Nanobody designs against a Bacteroidota HMA domain-containing protein

Target, the HMA domain-containing protein: MELLLFRTDIKSKKKVKSLKPTFNNHSEIIKWSIDLEDIDNVLRIEATKKLSEEDVIKLVQLKGFYIKILPD

Starting nanobody (both chains numbered sequentially): DVQLQESGGGLVQAGGSLRLSCAASGSLSSDAILGWWRQAPGKEREFVARITRTGTLALADSVKGRFTISIDSAENTLALQMNRLKPEDTAVYYCFAQDDDEYWGQGTQVTVSS

A model of the two together, with the target as the first chain:
Amino acid sequence: MELLLFRTDIKSKKKVKSLKPTFNNHSEIIKWSIDLEDIDNVLRIEATKKLSEEDVIKLVQLKGFYIKILPD
Amino acid sequence: DVQLQESGGGLVQAGGSLRLSCAASGSLSSDAILGWWRQAPGKEREFVARITRTGTLALADSVKGRFTISIDSAENTLALQMNRLKPEDTAVYYCFAQDDDEYWGQGTQVTVSS
């Protein structure tokens, strides 16, 4: 299992809810959360080894959100 | 508010089977993730299996082919069928749900003797 972290511009619960169908029905995404209190609005994803950071970036960008890999 | 309660844990010999159940009180959306995690003594909690109402599922590599996860929509219960159990499967098993928030059960002990 892999931990993936991203900086985003997802700043509201409404925006978080818009991602639920995509993320919750993705077989490679085990668990996810967005820290709305963090200045970077960090997206945390626990995923299988089959899901790459690039895959997540594409999914989130298709929803119109800013996203960038958060370095360790 | 959602409360989760596990049942079905116990002692079983290696090679045996157990079926865990998790009952949810309260409302979960149709998009909610339902799943099982486990924690062995001295280890971090680890993923076992997850499923959604639409049938999207994943299992940990260590349990693929041995464990089956399912939802009984009539009873609003989550189940984990565990076959060909190994001593390494010994752990406290937690029911898990993620909707707007994360919800965890109290855990049920599974002990697999050799």
């Amino acid at each position: 299992m892999e931990l993936l972290l991203f900086r985003t511009d997802i700043k509201s619960k409404k925006k978080v809810k818009s991602l639920k169908p995509t993320f919750n029905n993705h077989s490679e995404i085990i668990k996810w959360s967005i820290d709305l209190e963090d200045i970077d609005n960090v997206l945390r994803i626990e995923a299988t080894k089959k899901l790459s950071e690039e895959d997540v970036i594409k999914l989130v960008q298709l929803k119109g959100f800013y996203i960038k890999i958060l370095p360790d | 508010d959602v409360q989760l309660q596990e049942s079905g844990g116990g002692l079983v010999q290696a090679g045996g089977s157990l079926r865990l159940s998790c009952a949810a009180s309260g409302s979960l959306s149709s998009d909610a993730i339902l799943g099982w995690w486990r924690q062995a003594p001295g280890k971090e909690r680890e993923f076992v299996a997850r499923i959604t109402r639409t049938g999207t599922l994943a299992l940990a590599d260590s349990v693929k082919g041995r464990f089956t996860i399912s939802i009984d929509s009539a009873e609003n219960t989550l189940a984990l069928q565990m076959n060909r159990l190994k001593p390494e499967d010994t752990a406290v098993y937690y029911c898990f749900a993620q909707d707007d928030d994360e919800y965890w059960g109290q855990g049920t002990q599974v002990t697999v003797s050799s």

All structures and binding effects here were computed rather than measured, and they may be mistaken.

1. The first design carried p.Ser30Asp in CDR1, where the binder's serine had no lasting contact with the target. The substitution was predicted to be harmless, and the starting sequence remained the working design. The aspartate found no partner either, which probably explains why the added charge made no difference.

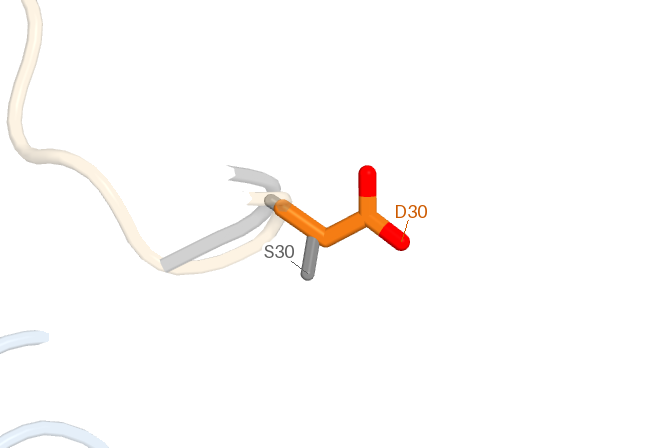
Close-up of p.Ser30Asp, with no target residue near enough to draw; in the close-ups, old side chains are gray, new ones orange and target residues blue. Only one of the repeated predictions is pictured each time, with dashes for its possible hydrogen bonds; the text follows the consensus of the predictions, so the two can differ.

2. Next came p.Asp31Ser/p.Phe96Asp. The backbone of Asp31 in CDR1 had hydrogen-bonded to target Asn24, and Phe96 in CDR3 had rested against target Lys31. The pair was strongly disfavored by the calculation, which could not place the binder reliably. An aspartate may be a poor replacement for a ring lying along a lysine's hydrocarbon stem, but neither substitution was tested alone.

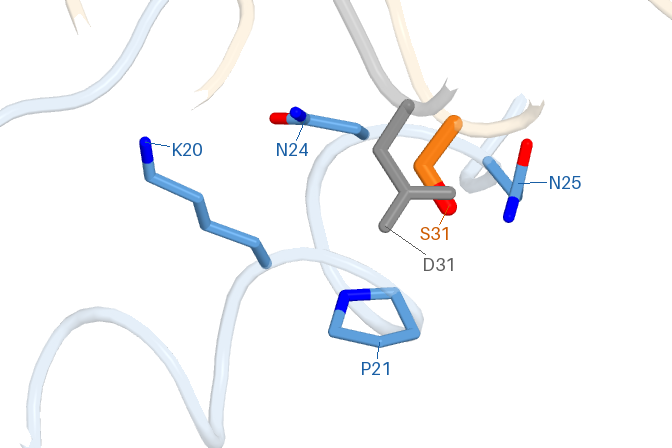
The p.Asp31Ser site with target Lys20, Pro21, Asn24 and Asn25.

3. In CDR2, p.Leu57Thr replaced a leucine that only grazed target Ser27. The modelled interaction got weaker. Thr57 made no stable contact, and binder Thr52 and Thr54 lost their hydrogen bonds to target Asn25. Binder Arg50 traded its bond to the backbone of target Asn24 for bonds to those of His26 and Ser27. The leucine may have helped shape the loop, although these shifts did not establish a cause.

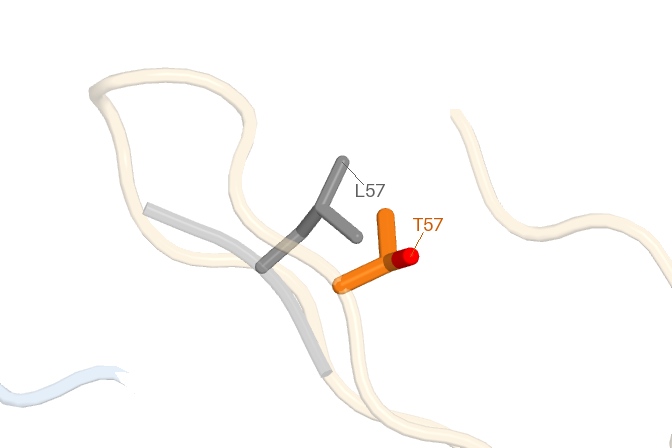
Close-up of p.Leu57Thr, with no target residue within drawing range.

4. The substitution p.Arg50Phe changed a CDR2 residue that had hydrogen-bonded to the backbones of target Asn24 and Ile29 and leaned on Ile30. This design was less likely to bind, by the model, and had no dependable binding position. A phenyl ring cannot donate hydrogen bonds, so it probably suited this exposed stretch of target backbone poorly.

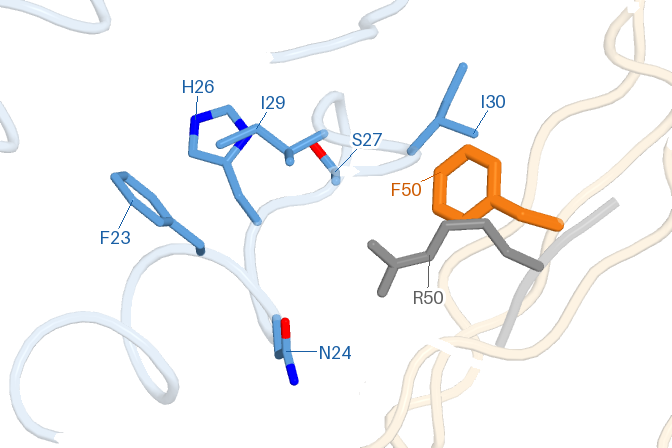
The p.Arg50Phe site with target Phe23, Asn24, His26, Ser27, Ile29 and Ile30.

5. This design combined p.Leu57Thr/p.Gln98Arg. Binder Leu57 had brushed target Ser27, while Gln98 in CDR3 had hydrogen-bonded to the backbone of target Trp32. It was far inferior by the score, and its placement was uncertain. The drop exceeded that of p.Leu57Thr alone, suggesting an added cost from the arginine, perhaps because it brought length and positive charge to a lysine-rich surface.

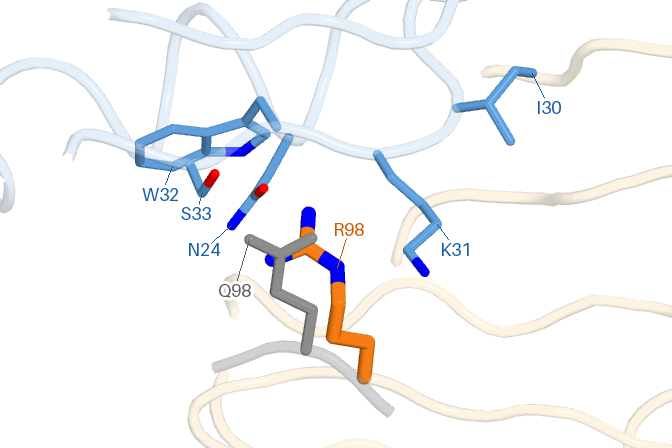
The p.Gln98Arg site with target Asn24, Ile30, Lys31, Trp32 and Ser33.

6. With p.Asp99Phe, an aromatic ring replaced a CDR3 aspartate that had formed a salt bridge with target Lys20. The substitution was predicted to be harmful, and no trustworthy complex emerged. Phenylalanine has no charge to offer the lysine, so losing the ion pair was the likely cause.

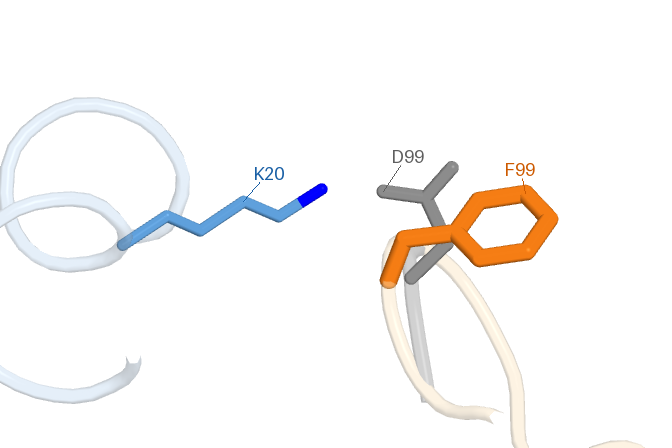
The p.Asp99Phe site with target Lys20.

7. In p.Ala32Ser/p.Glu102Gln, the CDR1 alanine had lightly touched target Asn24, and the CDR3 glutamate had formed a salt bridge with target Lys31. The calculation favored the pair, and this became the working design. Ser32 kept the same faint contact, while Gln102 hydrogen-bonded to the backbone of target Trp32 instead of pairing with the lysine. The backbone of binder Gln98 gained a bond to target Asn24. An amide can donate to a backbone carbonyl as a carboxylate cannot, which may have helped, but the substitutions were never separated. Binder Arg50, Thr52 and Thr54 shifted their bonds just as in design 3, so that rearrangement alone explained neither result.

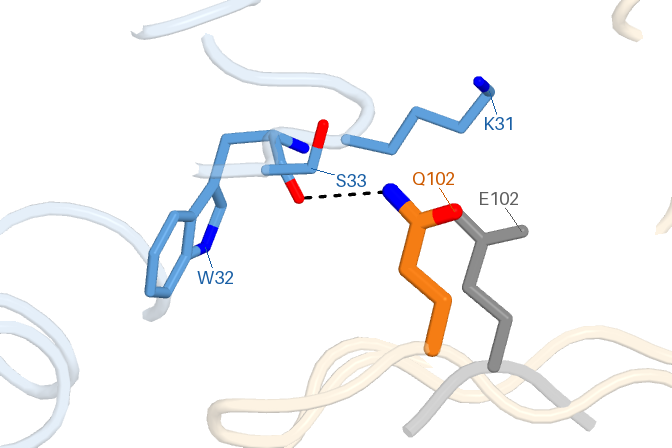
The p.Glu102Gln site with target Lys31, Trp32 and Ser33.

8. The substitution p.Arg50Gly removed a side chain that by then hydrogen-bonded to the backbones of target His26, Ser27 and Ile29 and lay against Ile30. The modelled interaction got much weaker. Gly50 had no persistent contact, and probably left a gap beside target backbone groups that it could not reach.

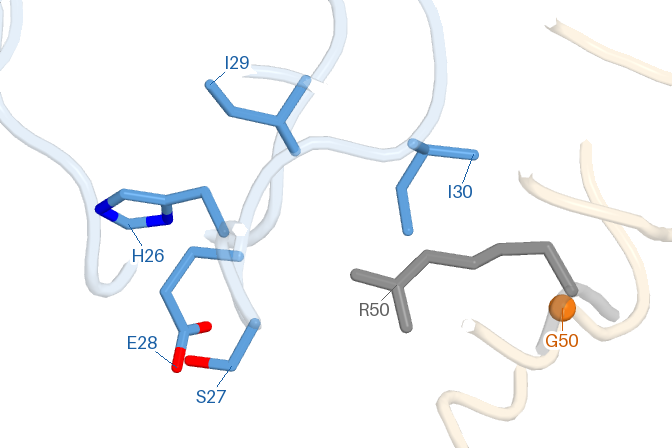
The p.Arg50Gly site with target His26, Ser27, Glu28, Ile29 and Ile30.

9. At the same position, p.Arg50Asn put a short amide in place of the arginine that had reached along target His26 to Ile30. This was predicted to be helpful and was carried into the working design. Asn50 hydrogen-bonded to the backbone of target Ile30, at the start of a strand. Taken with the phenylalanine and glycine results, this suggested that the site needed a side chain able to bond to the target backbone, but not arginine's length or charge.

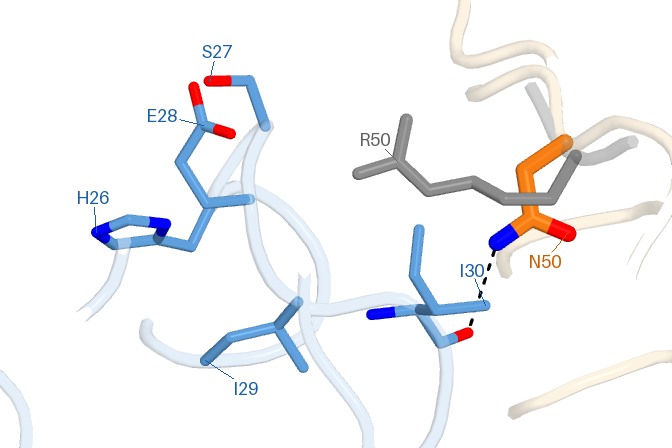
The p.Arg50Asn site with target His26, Ser27, Glu28, Ile29 and Ile30.

10. The substitution p.Asp99Glu lengthened an acidic binder residue that had paired with target Lys20 and bonded through its backbone to target Asn24. The result was superior by the score and became the working design. Glu99 kept the salt bridge and also packed against Lys20, though the bond to Asn24 was no longer seen. The extra methylene probably let it lie along the lysine while retaining the charge that phenylalanine had lacked.

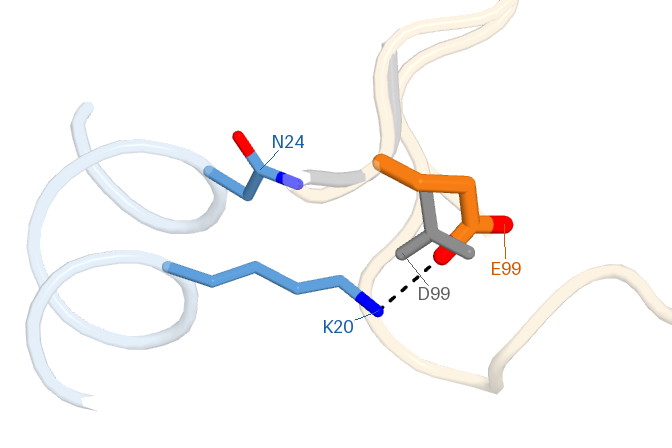
The p.Asp99Glu site with target Lys20 and Asn24.

11. In CDR1, p.Ser29Ile replaced a serine that hydrogen-bonded to target Lys20 in the working design. By the model, the design was less likely to bind. Ile29 of the binder made no steady contact, and nearby Asp31 lost its salt bridge to Lys20 while gaining a hydrogen bond to target Asn25. The hydrophobic side chain seemed to have disrupted the polar cluster around the lysine.

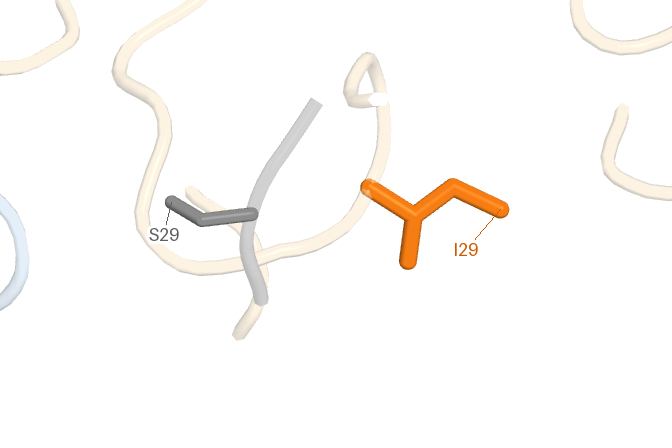
Close-up of p.Ser29Ile, with the earlier binder superposed on the new pose and no target residue close enough to draw.

12. The substitution p.Asp100Arg reversed the charge of a CDR3 residue that had rested against target Lys17. It was predicted to be very harmful. The binder docked differently, with Arg100 just skimming target Glu54. Repulsion from target Lys13, Lys17 and Lys20, which line the same helix, was a plausible reason for the move.

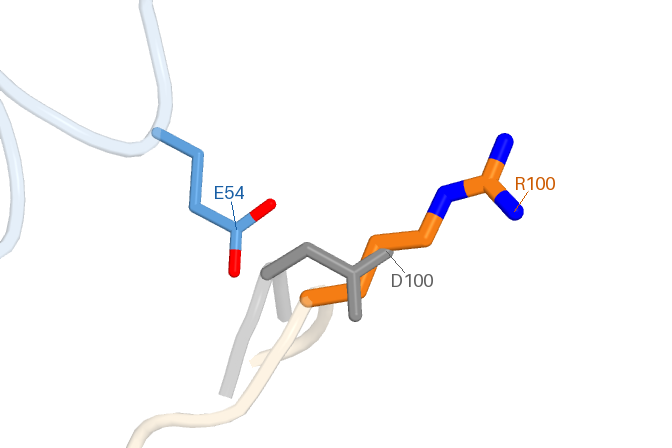
The p.Asp100Arg site with target Glu54, with the earlier binder superposed on the new pose.

13. Next door, p.Asp101Tyr replaced a binder aspartate that had formed a salt bridge with target Lys13. The modelled interaction stayed about as strong, and the working design kept its aspartate. Tyr101 made only glancing contact with target Lys13 and Leu36. The salt bridge may have been worth little, as solvent-exposed ion pairs often are.

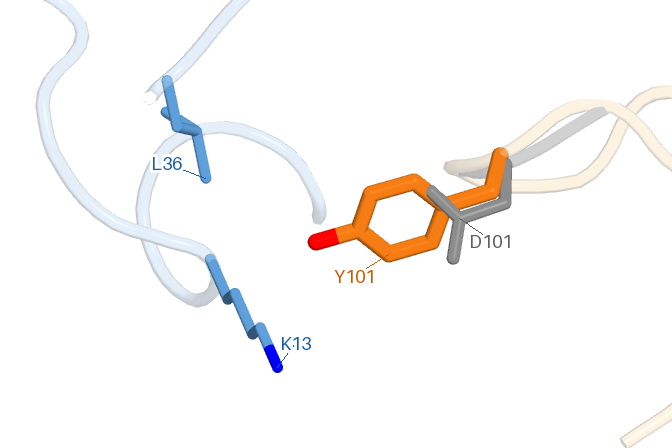
The p.Asp101Tyr site with target Lys13 and Leu36.

14. The substitution p.Ile33Asn made a polar residue of a CDR1 isoleucine that had packed against target Asn24. The calculation disfavored it. Asn33 kept that contact and added a hydrogen bond to the backbone of target Ile29, and binder Gln102 settled against target Lys31. However, binder Asn50 lost its bond to the backbone of target Ile30 and merely packed there. The new bond may not have repaid that loss and the loss of a hydrophobic side chain.

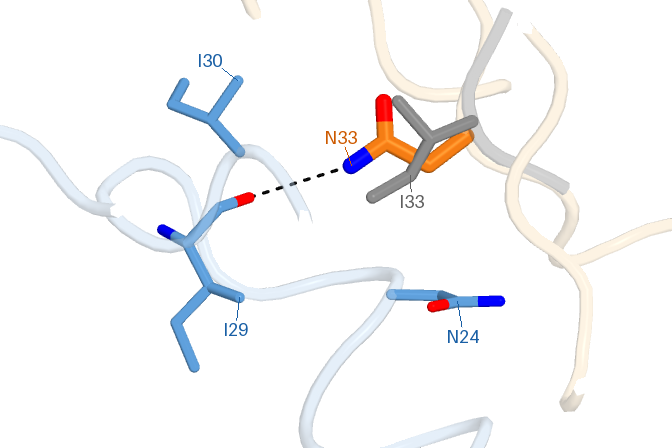
The p.Ile33Asn site with target Asn24, Ile29 and Ile30.

15. With p.Ile33His, an imidazole ring replaced the same isoleucine beside target Asn24. This design was inferior by the score. His33 likewise packed against Asn24 and bonded to the backbone of target Ile29. Binder Thr52 gained contact with target Asn25 and Ser27, and Gln102 with target Lys31. The contacts did not explain the decline, and the Asn50 bond survived this time. Both results at position 33 pointed instead to a preference for isoleucine's shape or nonpolar character.

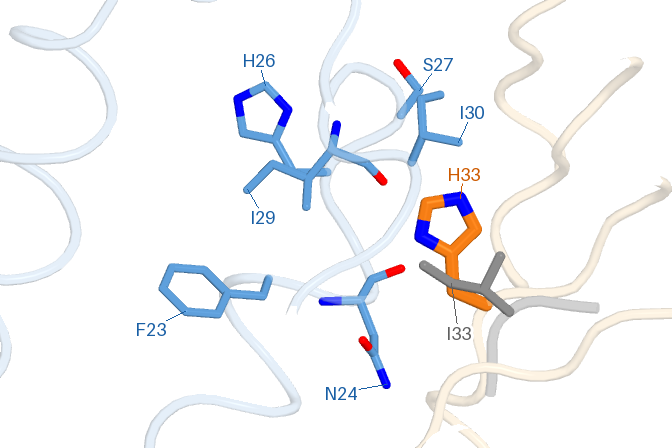
The p.Ile33His site with target Phe23, Asn24, His26, Ser27, Ile29 and Ile30.

16. Both substitutions in p.Gln98Tyr/p.Glu99Asp lay in CDR3. Gln98 had packed against target Trp32, hydrogen-bonded to its backbone and used its own backbone to bond to target Asn24. Glu99 had lain along target Lys20 in a salt bridge. The design was much less likely to bind, by the model, and no convincing arrangement was found. Restoring aspartate undid the gain of design 10, but aspartate had been compatible with a well-defined complex. The bulky tyrosine was therefore the likelier source of the disruption, though it was not tested alone.

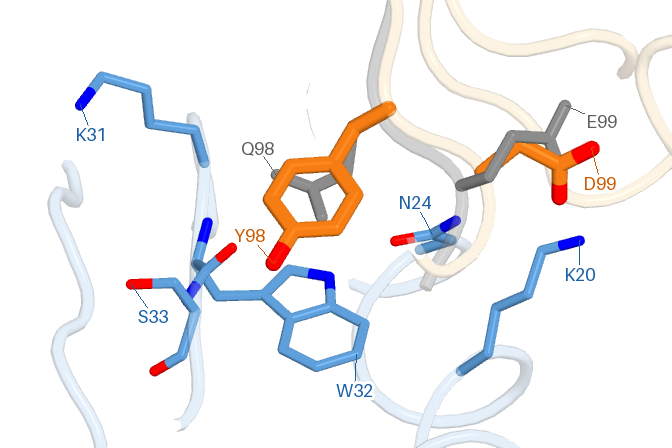
The p.Gln98Tyr/p.Glu99Asp sites with target Lys20, Asn24, Lys31, Trp32 and Ser33, with the variant superposed on the earlier design's pose.

17. In CDR2, p.Thr56His replaced a threonine that had sat against target Ser27. The calculation was indifferent to it, and the working design was left unchanged. His56 made the same contact, suggesting that this spot beside a target loop had room for a larger side chain but little to gain from one.

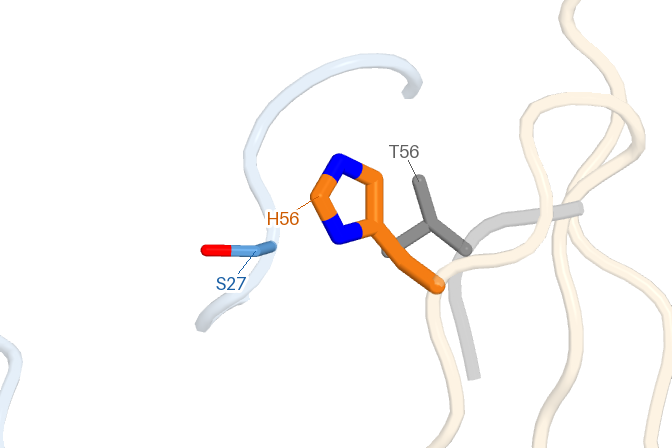
The p.Thr56His site with target Ser27.

The best design overall was the one reached in design 10, carrying p.Ala32Ser/p.Arg50Asn/p.Asp99Glu/p.Glu102Gln. It was far superior to the starting nanobody by the score, and its interface was predicted with confidence.

Final nanobody: DVQLQESGGGLVQAGGSLRLSCAASGSLSSDSILGWWRQAPGKEREFVANITRTGTLALADSVKGRFTISIDSAENTLALQMNRLKPEDTAVYYCFAQEDDQYWGQGTQVTVSS

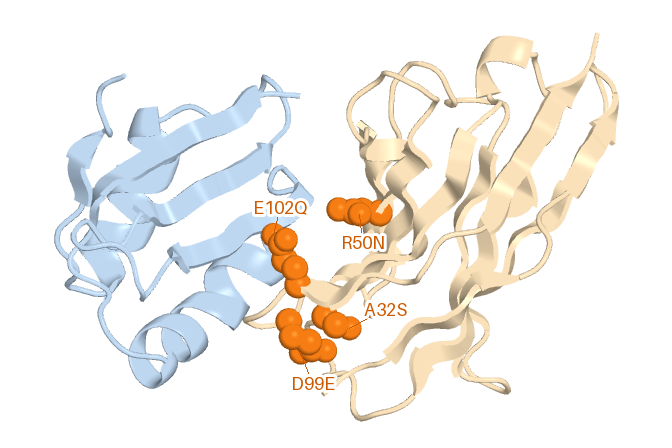
The whole final complex, with the target in pale blue, the binder in pale orange and the side chains that differ from the start as orange spheres.

Along the target's lysine-rich helix, the predictions favored acidic and small polar partners. Target Lys20 was the focus, held by binder Ser29, Asp31 and Glu99, and glutamate was the best residue tried at position 99. Binder Asp100 lay against target Lys17, whereas the salt bridge from Asp101 to target Lys13 appeared dispensable.

Along the target strand from Ile30 to Trp32, the predictions favored neutral amides bonding to the backbone: binder Asn50 to Ile30, and Gln98 and Gln102 to Trp32. The support for Gln102 came only together with Ser32. Binder Ile33, against target Asn24, was preferred to both polar replacements. Aromatic residues completed the interface, with binder Trp37 and Phe47 covering target Met1 and Ile30, and Trp37, Phe96 and Trp104 meeting target Lys31. None of these was varied alone.

Binder positions 30, 56 and 101 tolerated the replacements tried. The predictions argued against arginine at 100, hydrophobic residues at 29 or 99, phenylalanine or glycine at 50 and threonine at 57. On the weaker evidence of paired substitutions, they also argued against arginine or tyrosine at 98, and against changing Asp31 to serine together with Phe96 to aspartate.